# Minibinder mutants against phosphate propanoyltransferase

A tryptophan on a helix of bacterial phosphate propanoyltransferase sits at the heart of this binding site, which extends onto neighbouring strands. A 68-residue minibinder meets it with two helices. All structures here are modelled, and every statement about binding rests on calculation rather than experiment.

Target sequence: MPVGVSNRHCHLTEEHFKILFGAGAAPKKVKAIKQPGFYAAEELIDVQGPKGVIKKVRLVAPYRAHTQIELAVTDALAAGLKPPVRESGDVKGSAGATLIGPAGKVDIKEGVIIAQRHLHFSPDEAKTWGMTSGEVVRVRAGTGAGRSTVFEDVVVRVSDKYSLEFHVDTDEANAAGIKTGDVVHIA

Starting binder: MSREGRRRARRRLLIRIADPISTVKYEYEQQLEAADAAGASGAVVADLAGIIEEHNQLLEVIRDLFQQ

Co-folded model of the target and the binder:
């Protein structure tokens, strides 16, 4: 199964985007990402917590219904934020922060999470691997360079929009000595 | 062995078969992407695509075994 490493990034509502970047602004595509219909945008925000500011957090577009900031634990500690571990889209009761753009600032009461590590499957791939959406599996990762790791708490996610990929953040990738494009296995 | 134990053993076996096939397919997908970016001939691209499709067909057989 291929690895996809996610760096810190954000998703914004249209309302928050326009406050941060201006009423006439729209997200500008820099790079497509593997998830169909999503792209890395040109736009960057700063995320301010009680102890510091995380600079140049990449926008992933198009707009979402809820603003979401995805951080690694290392980022959260540096900013003095205490985000829970959540699946993407599960922001209710999560951490708040101040978002800073070139045209303004937005205070969010919730939206900051640590992304739960997960496996993406298409429906056909899930059948091939005998997987059920929402189940929890273990993944063995590493290149044999002395950092091999078994990740528990890997959530299986099945959608027509997905292809087979193991998703981790930068802290998790560094712990196992893996990078995007490396191959990992069910444990 | 219980029914649940047989299901787990069958799933483990089928994953152990699917995993190397999926890995080799991914490696050929990376080769195809690199060949396409380098402007390789249509014959080279077609050969790589054919190998990928053969691996897809093997994975389809494994999928059908899970449905039994």

On the binder's first helix, Ile15, Asp19 and Ser22 lie against target Trp129, while Thr23 and Tyr26 cover target Val183. On the second, Leu59, Ile62, Arg63 and Phe66 gather around target Thr128. Each mutant is compared with the parent, meaning the best design up to that point.

## 1. Glu27Arg

Binder Glu27, on the first helix, has no lasting contact with the target. With arginine here, predicted affinity is higher, and the mutant becomes the parent. Arg27 hydrogen-bonds to the backbone of target Gly181, probably because it offers a donor that glutamate lacks. Binder Arg12 meanwhile loses its hydrogen bond to the backbone of target Ala187.

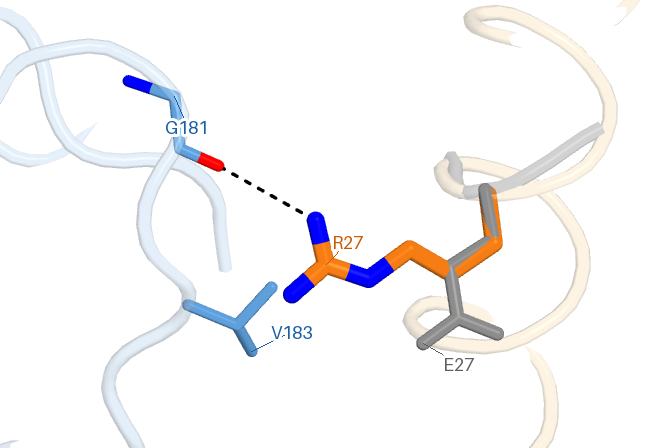
Glu27Arg, with the old side chain in gray, the new one in orange, and target Gly181 and Val183 in blue. The close-ups each come from a single predicted structure, whose polar contacts are dashed; the description keeps to bonds found in a majority of the models.

## 2. Glu60Ala

Binder Glu60 sits on the second helix without steadily engaging the target. Predicted affinity is about the same with alanine, so the parent stays. Alanine makes no contact either, which suggests that the interface has little use for this side chain.

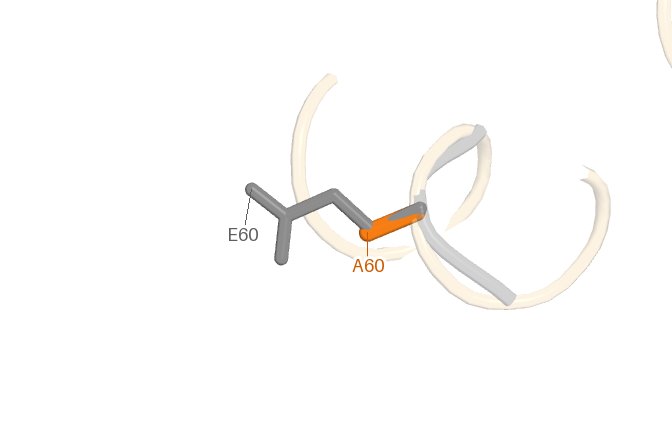
Glu60Ala, with no target residue near enough to draw.

## 3. Arg63Trp

Binder Arg63 forms a salt bridge with target Asp124 and rests against Lys127 and Thr128. The tryptophan mutant is predicted to bind far worse. It cannot be placed reliably on the target, perhaps because a rigid indole does not fit where flexible arginine does.

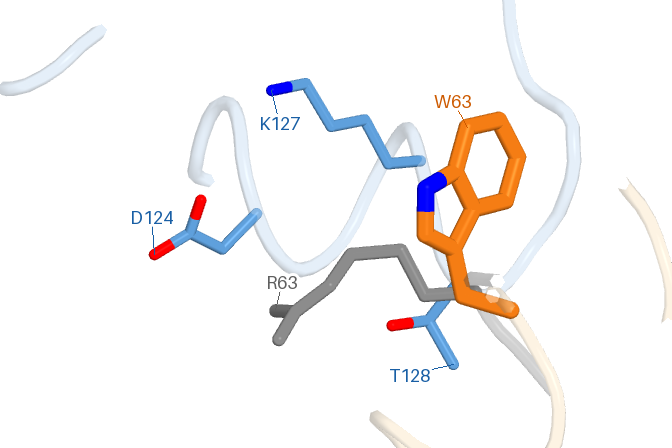
Arg63Trp beside target Asp124, Lys127 and Thr128.

## 4. Tyr26Ala

Binder Tyr26 lies across target Pro2, Gly181 and Val183. Cutting it back to alanine is predicted to destabilize the complex greatly. No dependable binding mode emerges, and a methyl group is probably too small to cover this largely nonpolar patch.

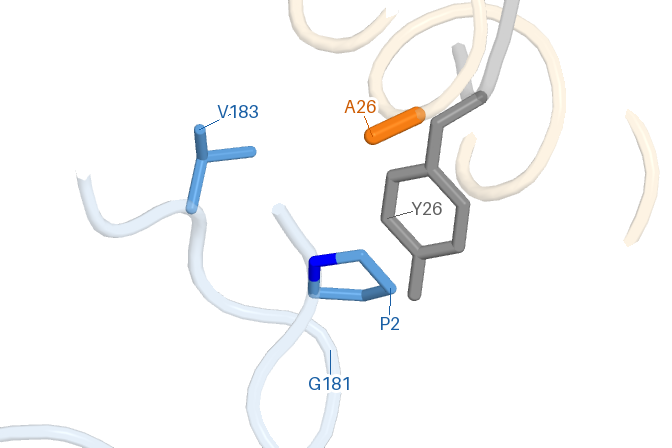
Tyr26Ala with target Pro2, Gly181 and Val183.

## 5. Ala35Ser/Phe66Leu

Binder Ala35 has no regular target partner, whereas Phe66 touches target Thr128, Trp129 and Gly130. By the model, this mutant is far less likely to bind, and its placement is uncertain. Branched leucine may fit the patch poorly, although neither mutation is tested alone.

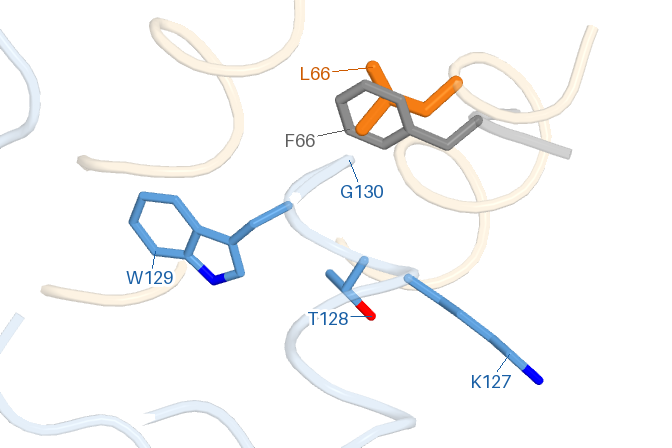
Phe66Leu near target Lys127, Thr128, Trp129 and Gly130.

## 6. Arg27Trp/Leu59Tyr

Binder Arg27 bonds to the backbone of target Gly181, and Leu59 leans on target Thr128. Predicted affinity is much lower for the pair. Trp27 finds no steady partner, and although Tyr59 still meets Thr128, binder Arg63 and Phe66 lose touch with it. Both the missing hydrogen bond and crowding by tyrosine could contribute.

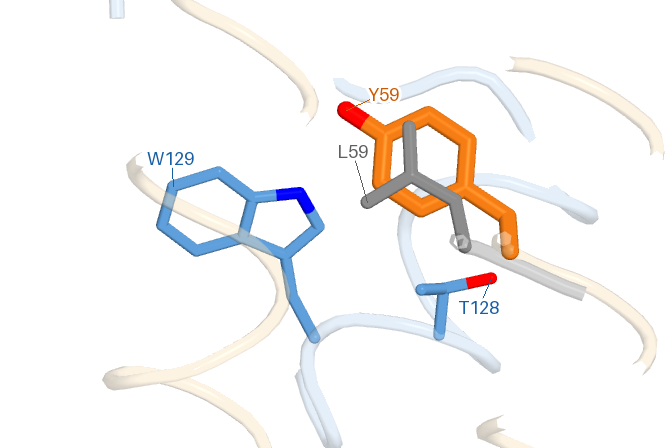
Leu59Tyr beside target Thr128 and Trp129.

## 7. Leu59Tyr/Arg63Val

Binder Leu59 and Arg63 both touch target Thr128, and the arginine also pairs with Asp124. This combination is predicted to bind worse. The new side chains both reach Thr128, but the salt bridge is gone, and binder Ile62 and Phe66 come away from the threonine. Both Tyr59 mutants disturb this cluster, hinting that the ring displaces its neighbours.

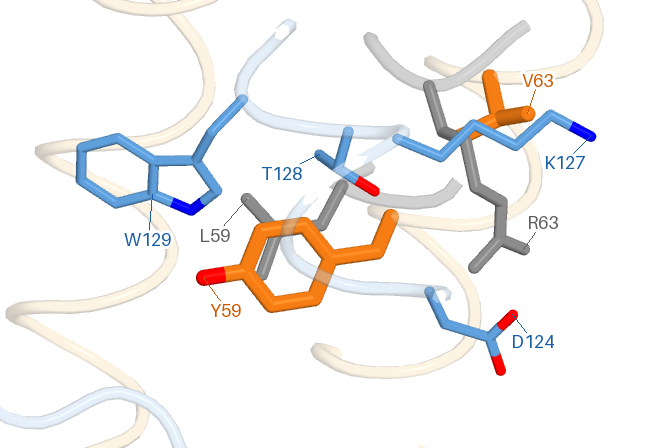
Leu59Tyr/Arg63Val with target Asp124, Lys127, Thr128 and Trp129.

## 8. Ile62Asp/Phe66His

Binder Ile62 contacts target Thr128, while Phe66 spans Thr128 to Gly130. Replacing both is predicted to destabilize the complex severely, and no trustworthy arrangement results. Burying polar groups in place of hydrophobic ones is probably costly, but the share of each mutation is unknown.

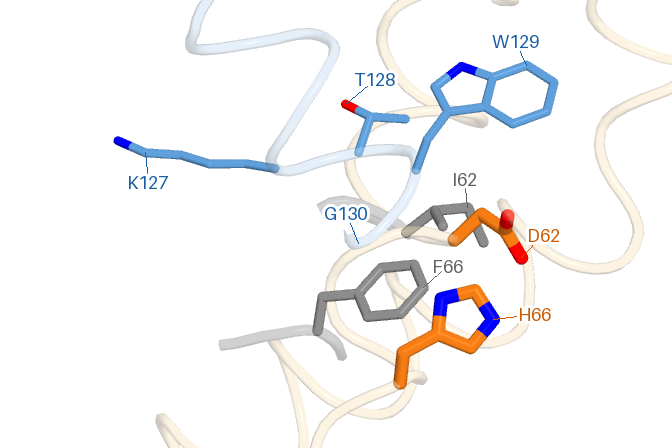
Ile62Asp/Phe66His laid onto the parent's pose, with target Lys127, Thr128, Trp129 and Gly130.

## 9. Asp19Glu

Binder Asp19 sits against target Trp129 and His185 and hydrogen-bonds to the histidine. With glutamate, predicted affinity is lower. Glu19 touches the same pair but bonds to the backbone of target Ile186 instead, and binder Ser22 leaves Trp129. Since the charge is unchanged, the extra length is the likely problem.

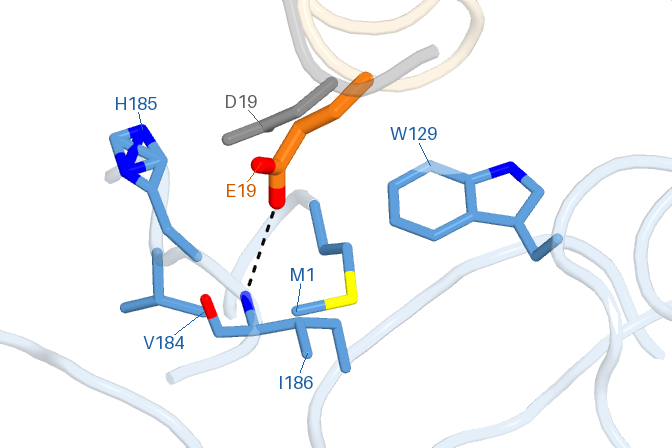
Asp19Glu among target Met1, Trp129, Val184, His185 and Ile186.

## 10. Arg63His

In the parent, Arg63 reaches past target Lys127 and Thr128 to Asp124. The histidine mutant is less likely to bind, by the model. His63 retains Lys127 and Thr128 but lacks the salt bridge, and binder Ile62 parts from Thr128. The ring may take up space without supplying a compensating charge pair.

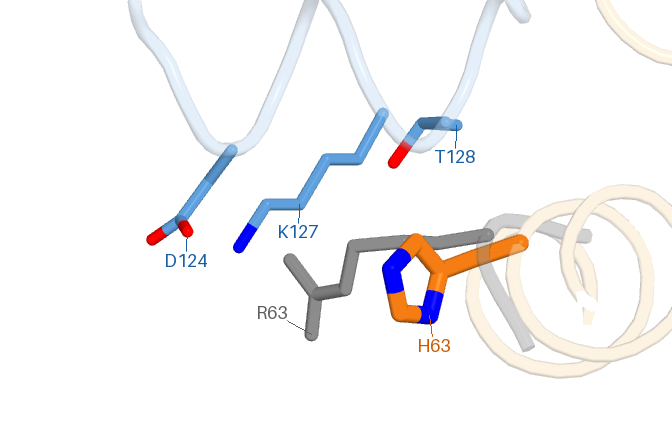
Arg63His near target Asp124, Lys127 and Thr128.

## 11. Ala40Ser/Arg63Ala

Binder Ala40 lies in a loop with no stable target contact, while Arg63 supplies the bridge to target Asp124. The mutant is predicted to bind about as well as the parent, which is retained. Ser40 stays unengaged, Ala63 touches only target Lys127, and binder Ile62 leaves Thr128. Binder Arg11 gains a hydrogen bond to the backbone of target Gly130. The Asp124 bridge therefore seems dispensable when the replacement is small.

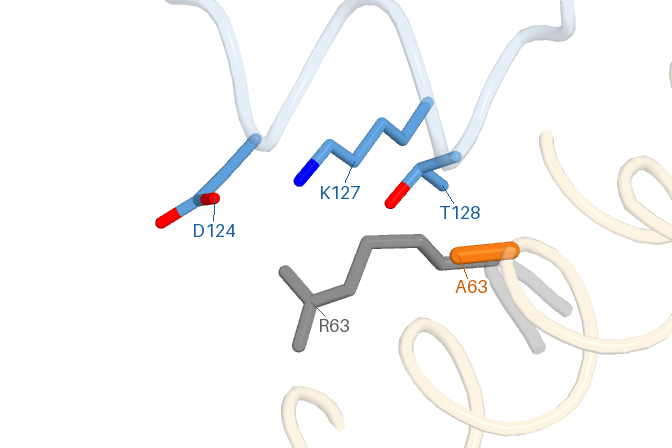
Arg63Ala with target Asp124, Lys127 and Thr128.

## 12. Arg63Gly/Phe66Met

Binder Arg63 contacts target Asp124, Lys127 and Thr128, and Phe66 covers Thr128, Trp129 and Gly130. Together the mutations are predicted to stabilize the complex, and both pass into the parent.

Gly63 only grazes the target, while Met66 lies on Trp129 and Gly130. The backbone of binder Leu59 now hydrogen-bonds to target Thr128, binder Asp64 forms a salt bridge with target Lys127, and binder Arg11 bonds to the Gly130 backbone. Tiny glycine and flexible methionine may let the second helix settle closer, though neither can be credited alone.

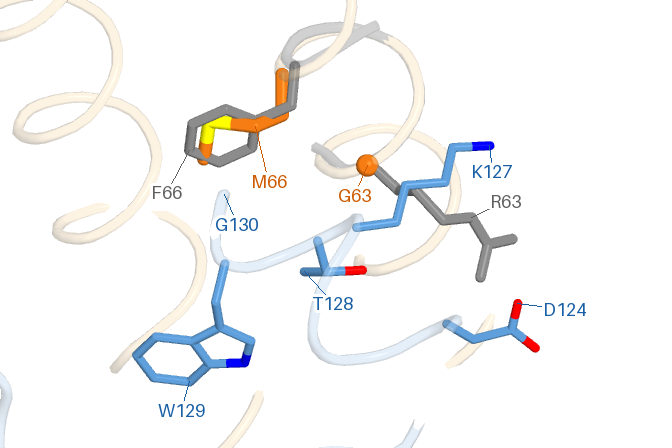
Arg63Gly/Phe66Met with target Asp124, Lys127, Thr128, Trp129 and Gly130.

## 13. Arg11Pro

Binder Arg11 makes a salt bridge to target Glu135 as well as its bond to the Gly130 backbone. The proline mutant is predicted to bind worse. Pro11 makes neither interaction, which probably explains the drop, and it may also strain the first helix.

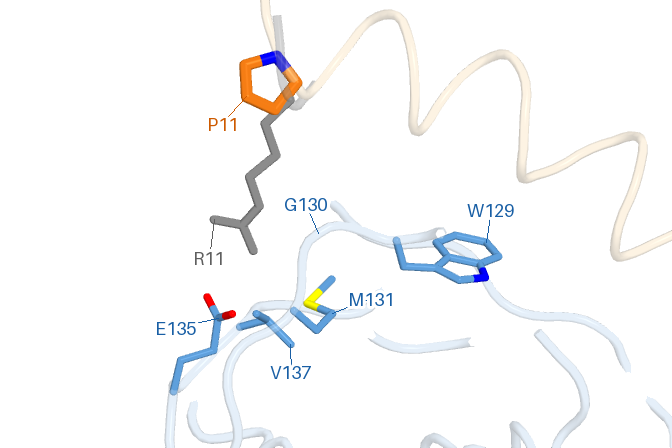
Arg11Pro near target Trp129, Gly130, Met131, Glu135 and Val137.

## 14. Gly63Asp

Binder Gly63 just brushes target Lys127 and Thr128. Aspartate makes the design far less likely to bind, by the model, and leaves its position on the target unresolved. A carboxylate here may crowd the helices and be repelled by target Asp124.

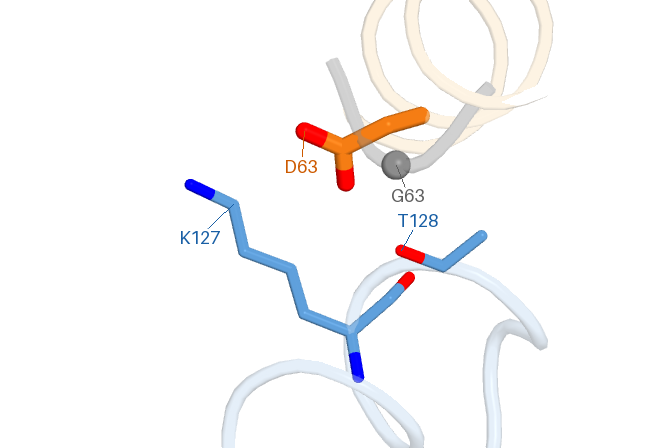
Gly63Asp beside target Lys127 and Thr128.

## 15. Arg12Leu/Leu59Phe

Binder Arg12 scarcely reaches target Ala187, while Leu59 holds target Thr128 through packing and a backbone hydrogen bond. Predicted affinity is lower with these mutations. Leu12 has no steady contact, Phe59 keeps both interactions, and binder Ala18 gains contact with target Trp129. The contacts do not clearly explain the loss.

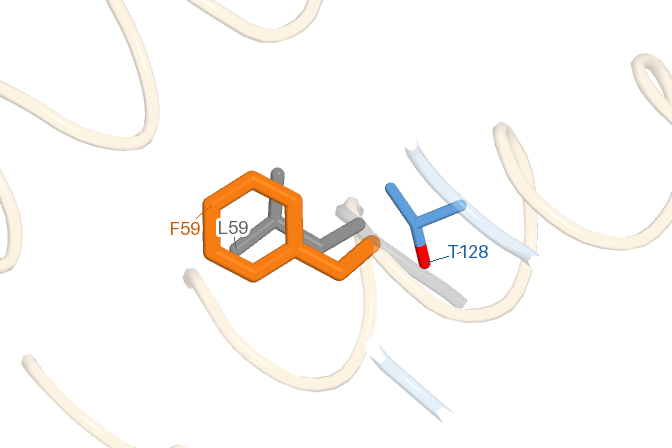
Leu59Phe next to target Thr128.

## 16. Ile51Arg

Binder Ile51, on the second helix, has no persistent target contact. The arginine mutant is predicted to bind better and becomes the parent. Arg51 does not engage the target either. The bond from binder Arg27 to the target Gly181 backbone, missing from the previous parent's model, reappears, so the effect may be indirect.

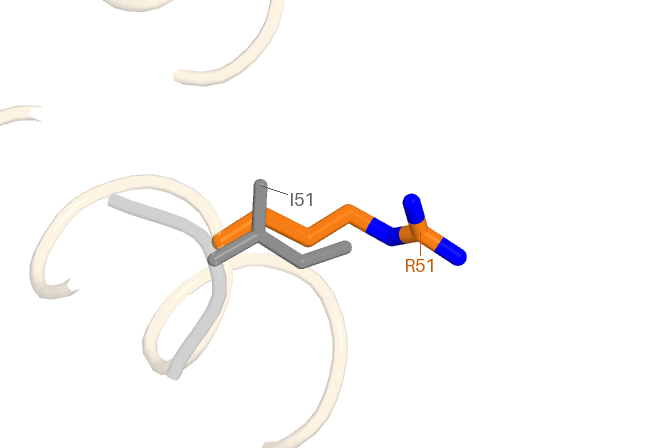
Ile51Arg, with no target residue close enough to show.

## 17. Arg11Thr

Binder Arg11 links target Glu135 and the backbone of Gly130. Threonine is predicted to destabilize the complex and is not kept. Thr11 loses both contacts, as proline does, which suggests that this position needs arginine's reach and charge.

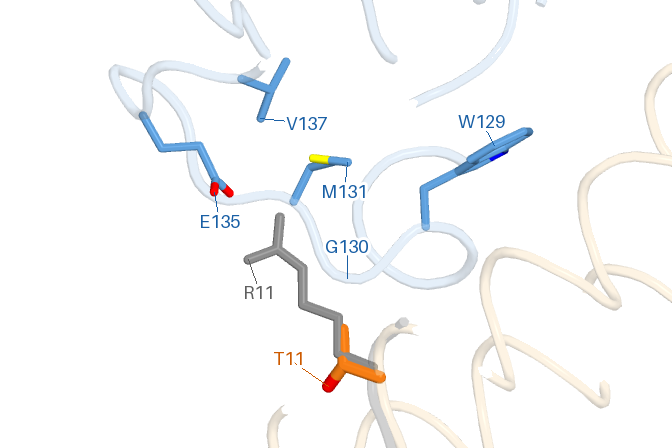
Arg11Thr near target Trp129, Gly130, Met131, Glu135 and Val137.

## The final design

The best design of the series is Glu27Arg/Ile51Arg/Arg63Gly/Phe66Met. It is predicted to bind far better than the start, and its interface is modelled with confidence.

Final binder: MSREGRRRARRRLLIRIADPISTVKYRYEQQLEAADAAGASGAVVADLAGRIEEHNQLLEVIGDLMQQ

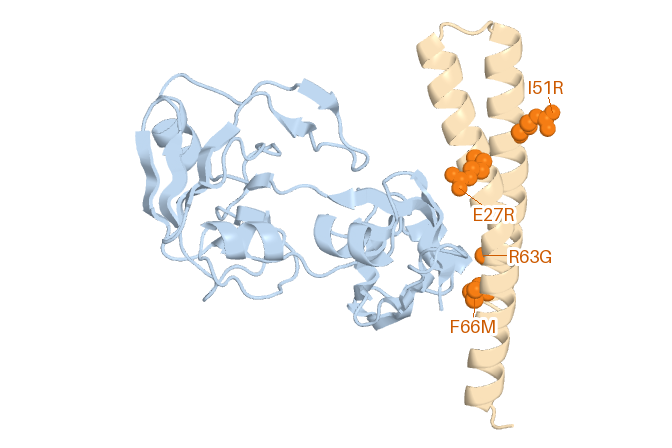
The final complex, with the target in pale blue, the binder in pale orange, and side chains that differ from the start as orange spheres.

## What this target wants

On the binder's first helix, the predictions favor arginine at 11 for target Glu135 and Gly130, and arginine at 27 for the Gly181 backbone. They prefer aspartate over glutamate at 19, beside target His185, and tyrosine over alanine at 26, on target Pro2 and Val183. Binder Ile15, Ser22 and Thr23 complete this face, but no mutant tests them.

On the second helix, the predictions favor aliphatic Leu59 and Ile62 around target Thr128, and glycine at 63 together with methionine at 66, an arrangement in which binder Asp64 pairs with target Lys127. Arginine at 51 is also favored, despite making no direct contact.

The predictions argue against proline or threonine at binder position 11, and against tryptophan, histidine or aspartate at 63. Tryptophan at 27, aromatic rings at 59, aspartate at 62, valine at 63 and leucine or histidine at 66 also look unfavorable, although each appears only alongside another mutation.